Client: The target is large ribosomal subunit protein uL23m from Planctomycetota.

Target sequence: MHLANTRNAYSFEVHPKSNKIQIRSAVEQLYNVKVLEVRTANIKGKPRRRGRFIGLTRHWKKAVVVLHKDNRIDLF

Starting nanobody: QLQLVESGGGLVQAGGSLRLSCTASGSTIMMGWFRQGPGKEREFVAVISVVLGMKYYVDSVKGRFTISRDNAKNTLYLQMNSLKSEDTAVYYCAARRADEYQRNYWGKGTRVTVSS

Backbone model:
């Protein structure tokens, strides 16, 4: 049985000023893997009411990083 | 050599919160948290890269735990909210240096106990 259609993808929270080139390089160097694709999305902060205060959650950037099928992120 | 010192563990009721800290004695390129529960193997919790601040979490803690780092203090944090009994473990800080991508450094660990 082959699971070849399963994406080898990892979702990262990244700094909003990061671009796809920086993200690709960092993942490849830090984890010693080959990145096939990087997709990004900016996530805006949401209003939150906490007692007497209304504030925003912090905006952030989501990066979905797709790896070569023979690679995986080895954590430590 | 690189030394990692954890703190902030303790006893907390389910649904409660704790914040763990880990201070590194030198420069790092990546830091993270692992944990080992009673009778279990050590498992990954979260990691953050120093340069871009890229964060990655195990699915079981997403939305409840937040990893962060204070660059000026060389200190890693793990904010743990909505704690469950299955979060009971010794939590270990881990790190890599820029010139040693293949070598992992570990702290001695800090114990977190979540009571019902």
């Amino acid at each position: 049985m082959h699971l070849a259609n399963t994406r080898n993808a990892y979702s990262f929270e990244v700094h909003p000023k990061s671009n796809k080139i920086q993200i690709r390089s960092a993942v490849e160097q830090l984890y010693n893997v080959k990145v096939l694709e990087v997709r990004t999305a900016n996530i805006k902060g949401k209003p939150r009411r906490r007692g007497r205060f209304i504030g925003l959650t912090r905006h952030w950037k989501k990066a979905v990083v797709v790896l070569h099928k023979d690679n995986r992120i080895d954590l430590f | 050599q690189l030394q990692l010192v954890e703190s902030g563990g303790g006893l907390v009721q389910a649904g409660g919160s704790l914040r763990l800290s880990c201070t590194a004695s030198g420069s790092t390129i990546m830091m993270g948290w692992f944990r080992q529960g009673p009778g279990k193997e050590r498992e990954f919790v979260a990691v953050i890269s120093v340069v871009l601040g890229m964060k990655y979490y195990v699915d079981s803690v997403k939305g409840r735990f937040t990893i962060s780092r204070d660059n000026a203090k060389n200190t890693l944090y793990l904010q743990m909210n909505s704690l469950k009994s299955e979060d009971t473990a010794v939590y270990y800080c881990a790190a890599r240096r820029a010139d040693e991508y293949q070598r992992n450094y570990w702290g001695k660990g800090t114990r977190v106990t979540v009571s019902s």

Consultant: All structures and binding effects here are computed predictions, not measurements.

Client: Numbering each chain sequentially, the first candidate is K55N. Binder Lys55 lies against target Glu13, and their backbones share a hydrogen bond. What happens?

Consultant: Predicted binding is much weaker, and no reliable pose emerges. Asparagine could make the same backbone bond, so lysine's length or charge probably matters.

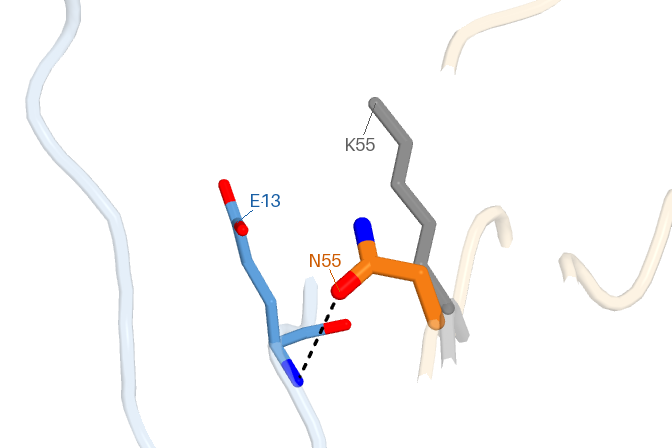
K55N beside target Glu13, with the old side chain gray, the new one orange and target residues blue. Dashes in these pictures mark polar contacts in a single prediction; the discussion ignores those that don't recur across predictions.

Client: What about A94E? Binder Ala94, at the base of CDR3, touches the target's terminal Phe76.

Consultant: It is predicted to bind worse. The binder's placement is uncertain, but a larger, charged group may fit poorly against that aromatic ring.

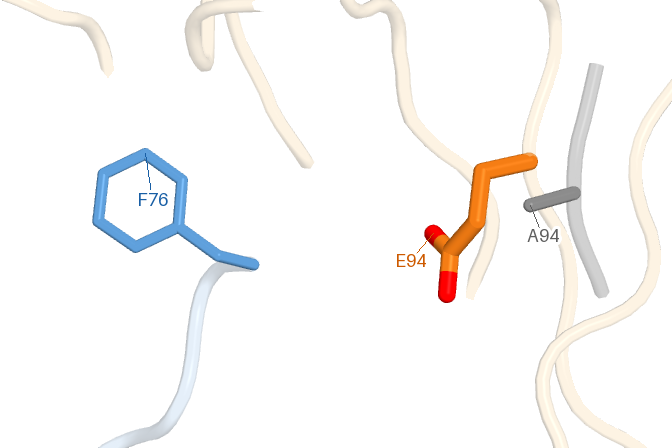
A94E near target Phe76.

Client: In CDR2, binder Gly53 only grazes target Glu13. How does G53D fare?

Consultant: Predicted affinity increases greatly, making this the running best. Asp53 merely brushes target Glu13, Val14 and His15, which hardly explains the gain. Perhaps it settles the loop: binder Val51 now meets target Ala26 and Leu30, and binder Leu52 reaches target Ser18, although binder Ile29 leaves Leu30.

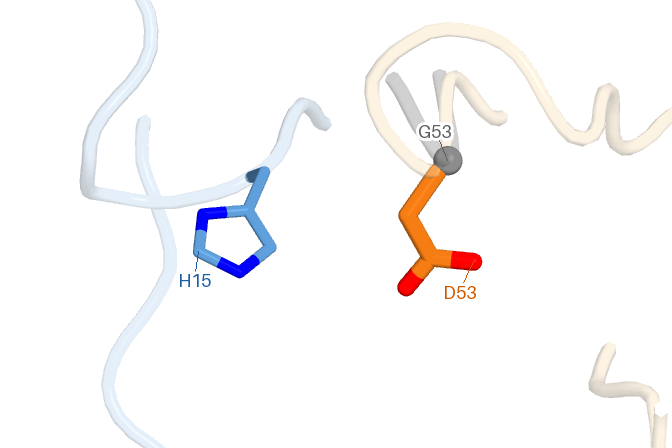
G53D beside target His15.

Client: And L52E? Binder Leu52 bonds backbone to backbone with target His15 and rests against Ser18, Gln22, Ile23 and Ala26.

Consultant: This replacement is predicted to impair binding. Glu52 keeps the backbone bond and Gln22 contact and hydrogen-bonds to Ser18, but loses the target's helical Ile23 and Ala26. A negative charge seems unwelcome on this partly nonpolar surface.

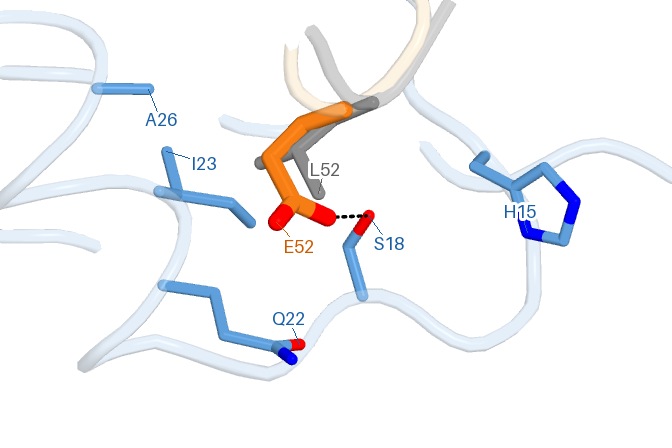
L52E among target His15, Ser18, Gln22, Ile23 and Ala26.

Client: Binder Val51 touches Ala26 and Leu30 on that target helix. What does V51A do?

Consultant: Predicted affinity decreases. Ala51 has no lasting contact, and neighboring Leu52 loses target Ser18, Ile23 and Ala26. Valine's branched side chain likely helps hold the loop against the helix.

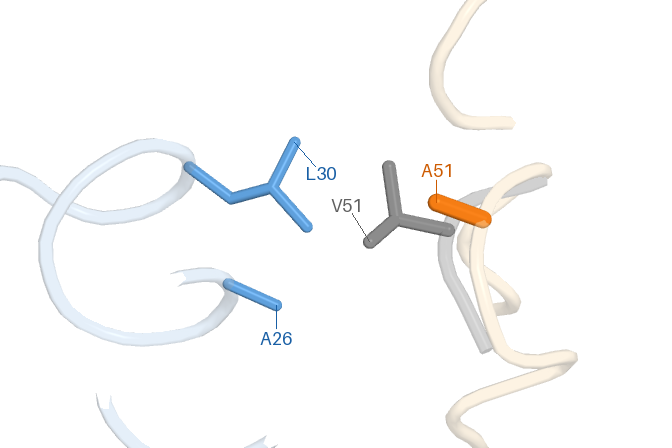
V51A facing target Ala26 and Leu30.

Client: Next is G32M. Binder Gly32, just after CDR1, scarcely reaches target Phe76.

Consultant: This candidate is predicted to bind better and becomes the running best. Met32 lies against target Leu75, plausibly filling space that glycine leaves empty. Elsewhere, binder Ile29 and Met30 meet target Leu30, while binder Val51 leaves the helix.

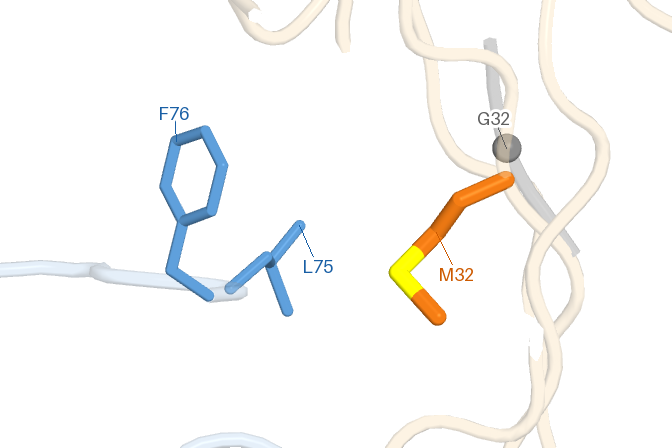
G32M with target Leu75 and Phe76.

Client: Binder Asn104 hydrogen-bonds to the backbone of target Leu75. Does N104Q change anything?

Consultant: Predicted binding is about the same, so Asn104 stays. Glutamine's longer amide makes the same bond. Binder Arg96 loses its own bond to Leu75 while binder Ser49 and Val51 gain helix contacts, changes that may offset each other.

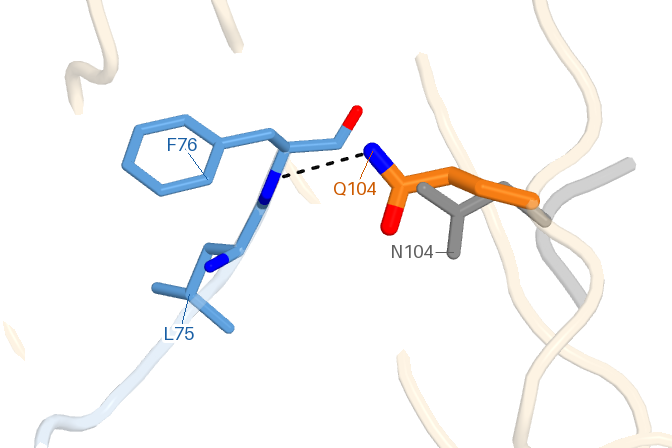
N104Q near target Leu75 and Phe76.

Client: How about V47K? Binder Val47, just before CDR2, sits against target Leu75.

Consultant: It is predicted to bind far worse. The binder docks differently, with Lys47 only skimming target Leu30. The original arrangement probably cannot accommodate a long, charged side chain beside Leu75.

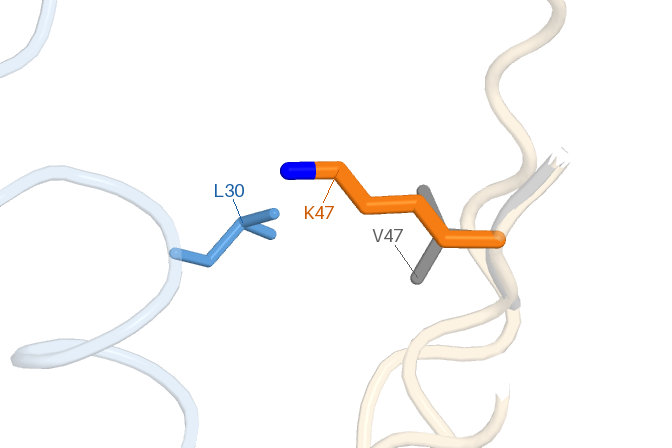
V47K near target Leu30, with the old binder overlaid on the new pose.

Client: Binder Lys55 now has a salt bridge to target Glu13 as well as the backbone bond. What of K55Y?

Consultant: Predicted affinity decreases sharply. Without a dependable pose, Tyr55's contacts are unknown. Both tyrosine and asparagine remove the positive charge, suggesting that pairing with this acidic strand residue matters.

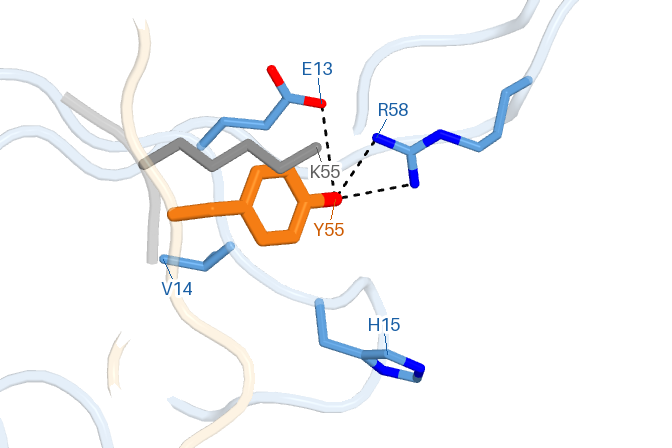
K55Y with target Glu13, Val14, His15 and Arg58.

Client: Binder Met54 nestles among target Val14, Ala26 and Val27, between strand and helix. What follows from M54D?

Consultant: Weaker predicted binding. The pose changes, and Asp54 hydrogen-bonds to target Tyr31 instead. A short carboxylate is presumably a poor substitute for flexible methionine in that hydrophobic groove.

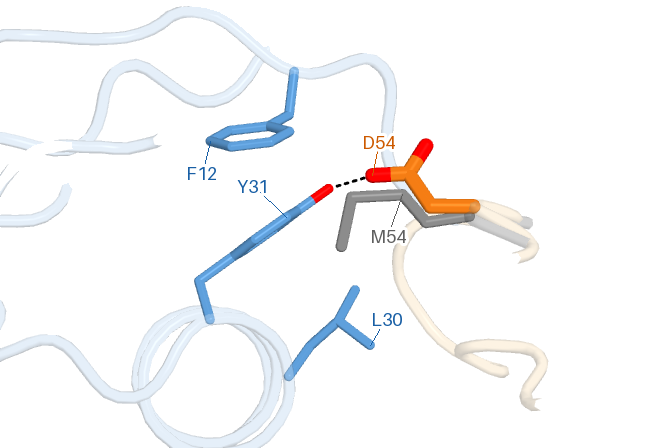
M54D with target Phe12, Leu30 and Tyr31, the old binder overlaid on the new pose.

Client: And L52H? Binder Leu52 currently touches target Ser18, Gln22 and Ile23, with its backbone bonded to His15.

Consultant: Predicted affinity is essentially unchanged, and Leu52 is retained. His52 keeps the backbone bond and Gln22 contact and hydrogen-bonds to Ser18. Glutamate does the same, so contacts don't explain their different outcomes. Histidine may be tolerated because it offers bulk without negative charge.

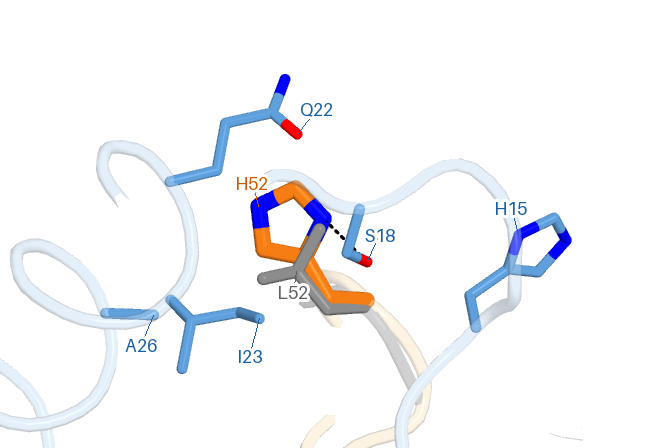
L52H among target His15, Ser18, Gln22, Ile23 and Ala26.

Client: What does M32E do, given that binder Met32 leans on target Leu75?

Consultant: It is predicted to impair binding severely. Glu32 hardly reaches Leu75, binder Val47 loses contact with it, and binder Arg96 and Asn104 lose their bonds to its backbone. Charge here appears to disrupt the whole site holding the target's tail.

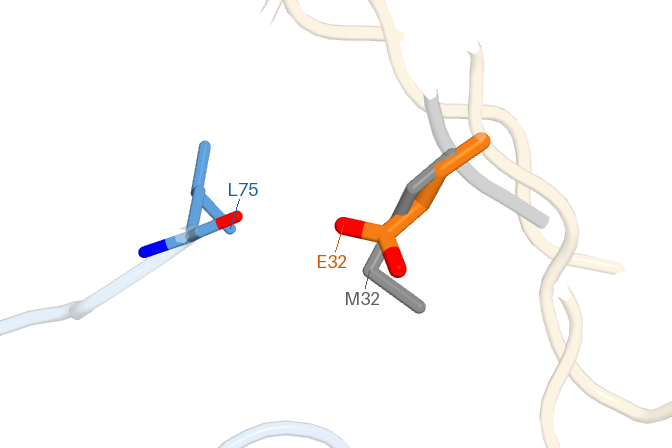
M32E beside target Leu75.

Client: And M32W, replacing that same methionine against target Leu75?

Consultant: Predicted binding holds roughly level, so Met32 remains. Trp32 touches target Leu75 and Phe76 and hydrogen-bonds to the Leu75 backbone, but binder Phe34 and Val47 lose that leucine. The large ring seems to trade its neighbors' contacts for its own.

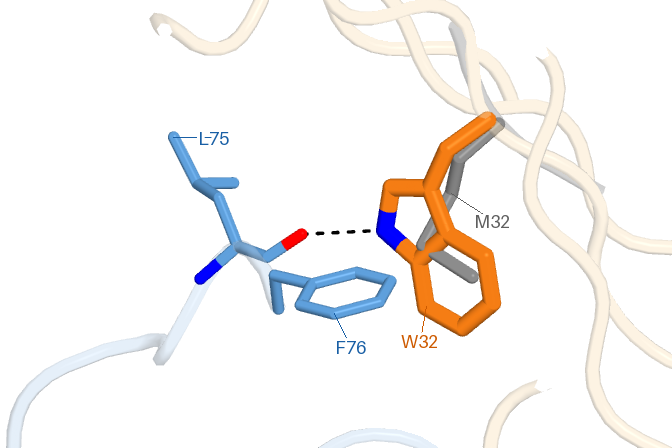
M32W with target Leu75 and Phe76.

Client: In CDR3, binder Arg96 lies along target Leu75 and hydrogen-bonds to its backbone. How does R96T fare?

Consultant: Predicted binding is far weaker, with no trustworthy pose. Threonine probably lacks the reach to secure the tail, and losing the positive charge may also matter.

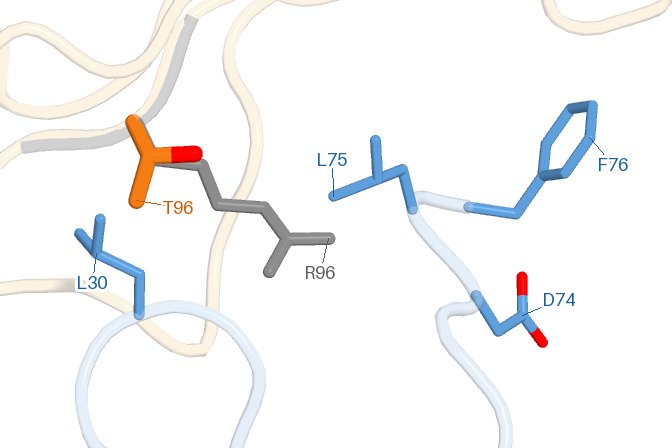
R96T overlaid on the earlier design's pose, with target Leu30, Asp74, Leu75 and Phe76.

Client: Binder Ser49, in CDR2, makes only glancing contact with target Leu30. What about S49A?

Consultant: This replacement is predicted to improve binding and joins the running best. Ala49 sits against Leu30, and binder Val51 regains target Ala26 and Leu30, though binder Ile29 leaves Leu30 and binder Met54 leaves Ala26. Dropping the hydroxyl likely suits this nonpolar helix face.

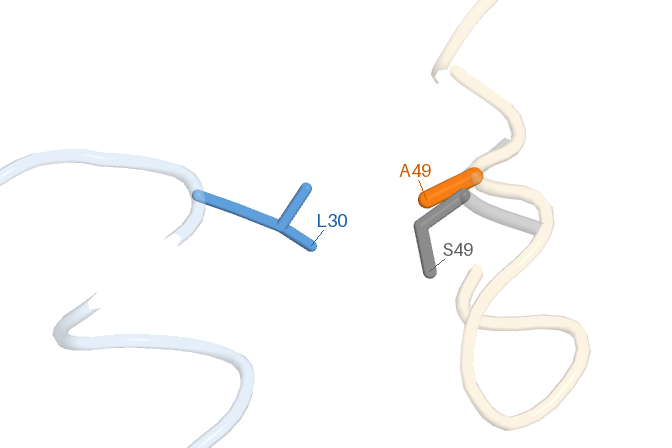
S49A facing target Leu30.

Client: Then L52S? Binder Leu52 still contacts target Ser18, Gln22 and Ile23 and bonds to the His15 backbone.

Consultant: The candidate is predicted to bind worse. Ser52 only brushes His15, without the backbone bond, and binder Ala49 and Val51 lose their helix contacts. Serine may be too small to seat the loop as leucine or histidine does.

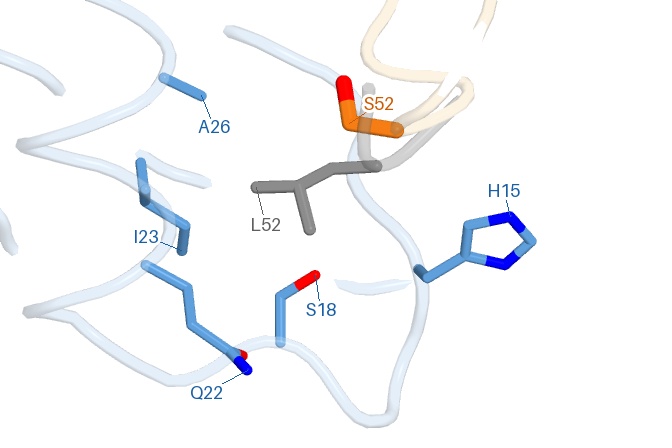
L52S among target His15, Ser18, Gln22, Ile23 and Ala26.

Client: Which design is best overall?

Consultant: The one carrying G32M+S49A+G53D. It is predicted to bind far better than the start, with a confidently modelled interface.

Final sequence: QLQLVESGGGLVQAGGSLRLSCTASGSTIMMMWFRQGPGKEREFVAVIAVVLDMKYYVDSVKGRFTISRDNAKNTLYLQMNSLKSEDTAVYYCAARRADEYQRNYWGKGTRVTVSS

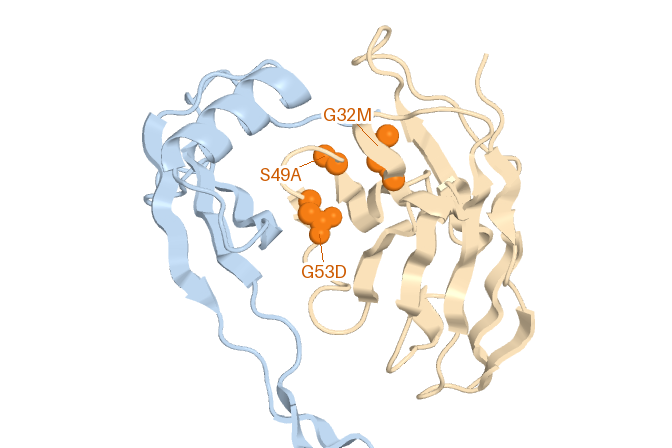
The whole final complex, target pale blue and binder pale orange, with side chains that differ from the start as orange spheres.

Client: So what does this target want from a binder?

Consultant: The predictions favor a hydrophobic cradle for the target's Leu75 and Phe76, built from binder Phe34, Phe44, Val47 and methionine or tryptophan at 32. Binder Arg96 and an amide at 104 add hydrogen bonds to the Leu75 backbone.

Along the target helix, they favor nonpolar binder Ala49 and Val51, with leucine or histidine at 52. Aspartate is preferred to glycine at 53, perhaps through loop shape. Binder Met54 fills the groove between helix and strand, and binder Lys55 pairs with target Glu13 through both backbone and charge.

They disfavor charged replacements in the nonpolar patches, as at binder positions 32, 47, 52, 54 and 94. They also argue against shrinking Val51 or Leu52, and strongly against giving up Lys55 or Arg96.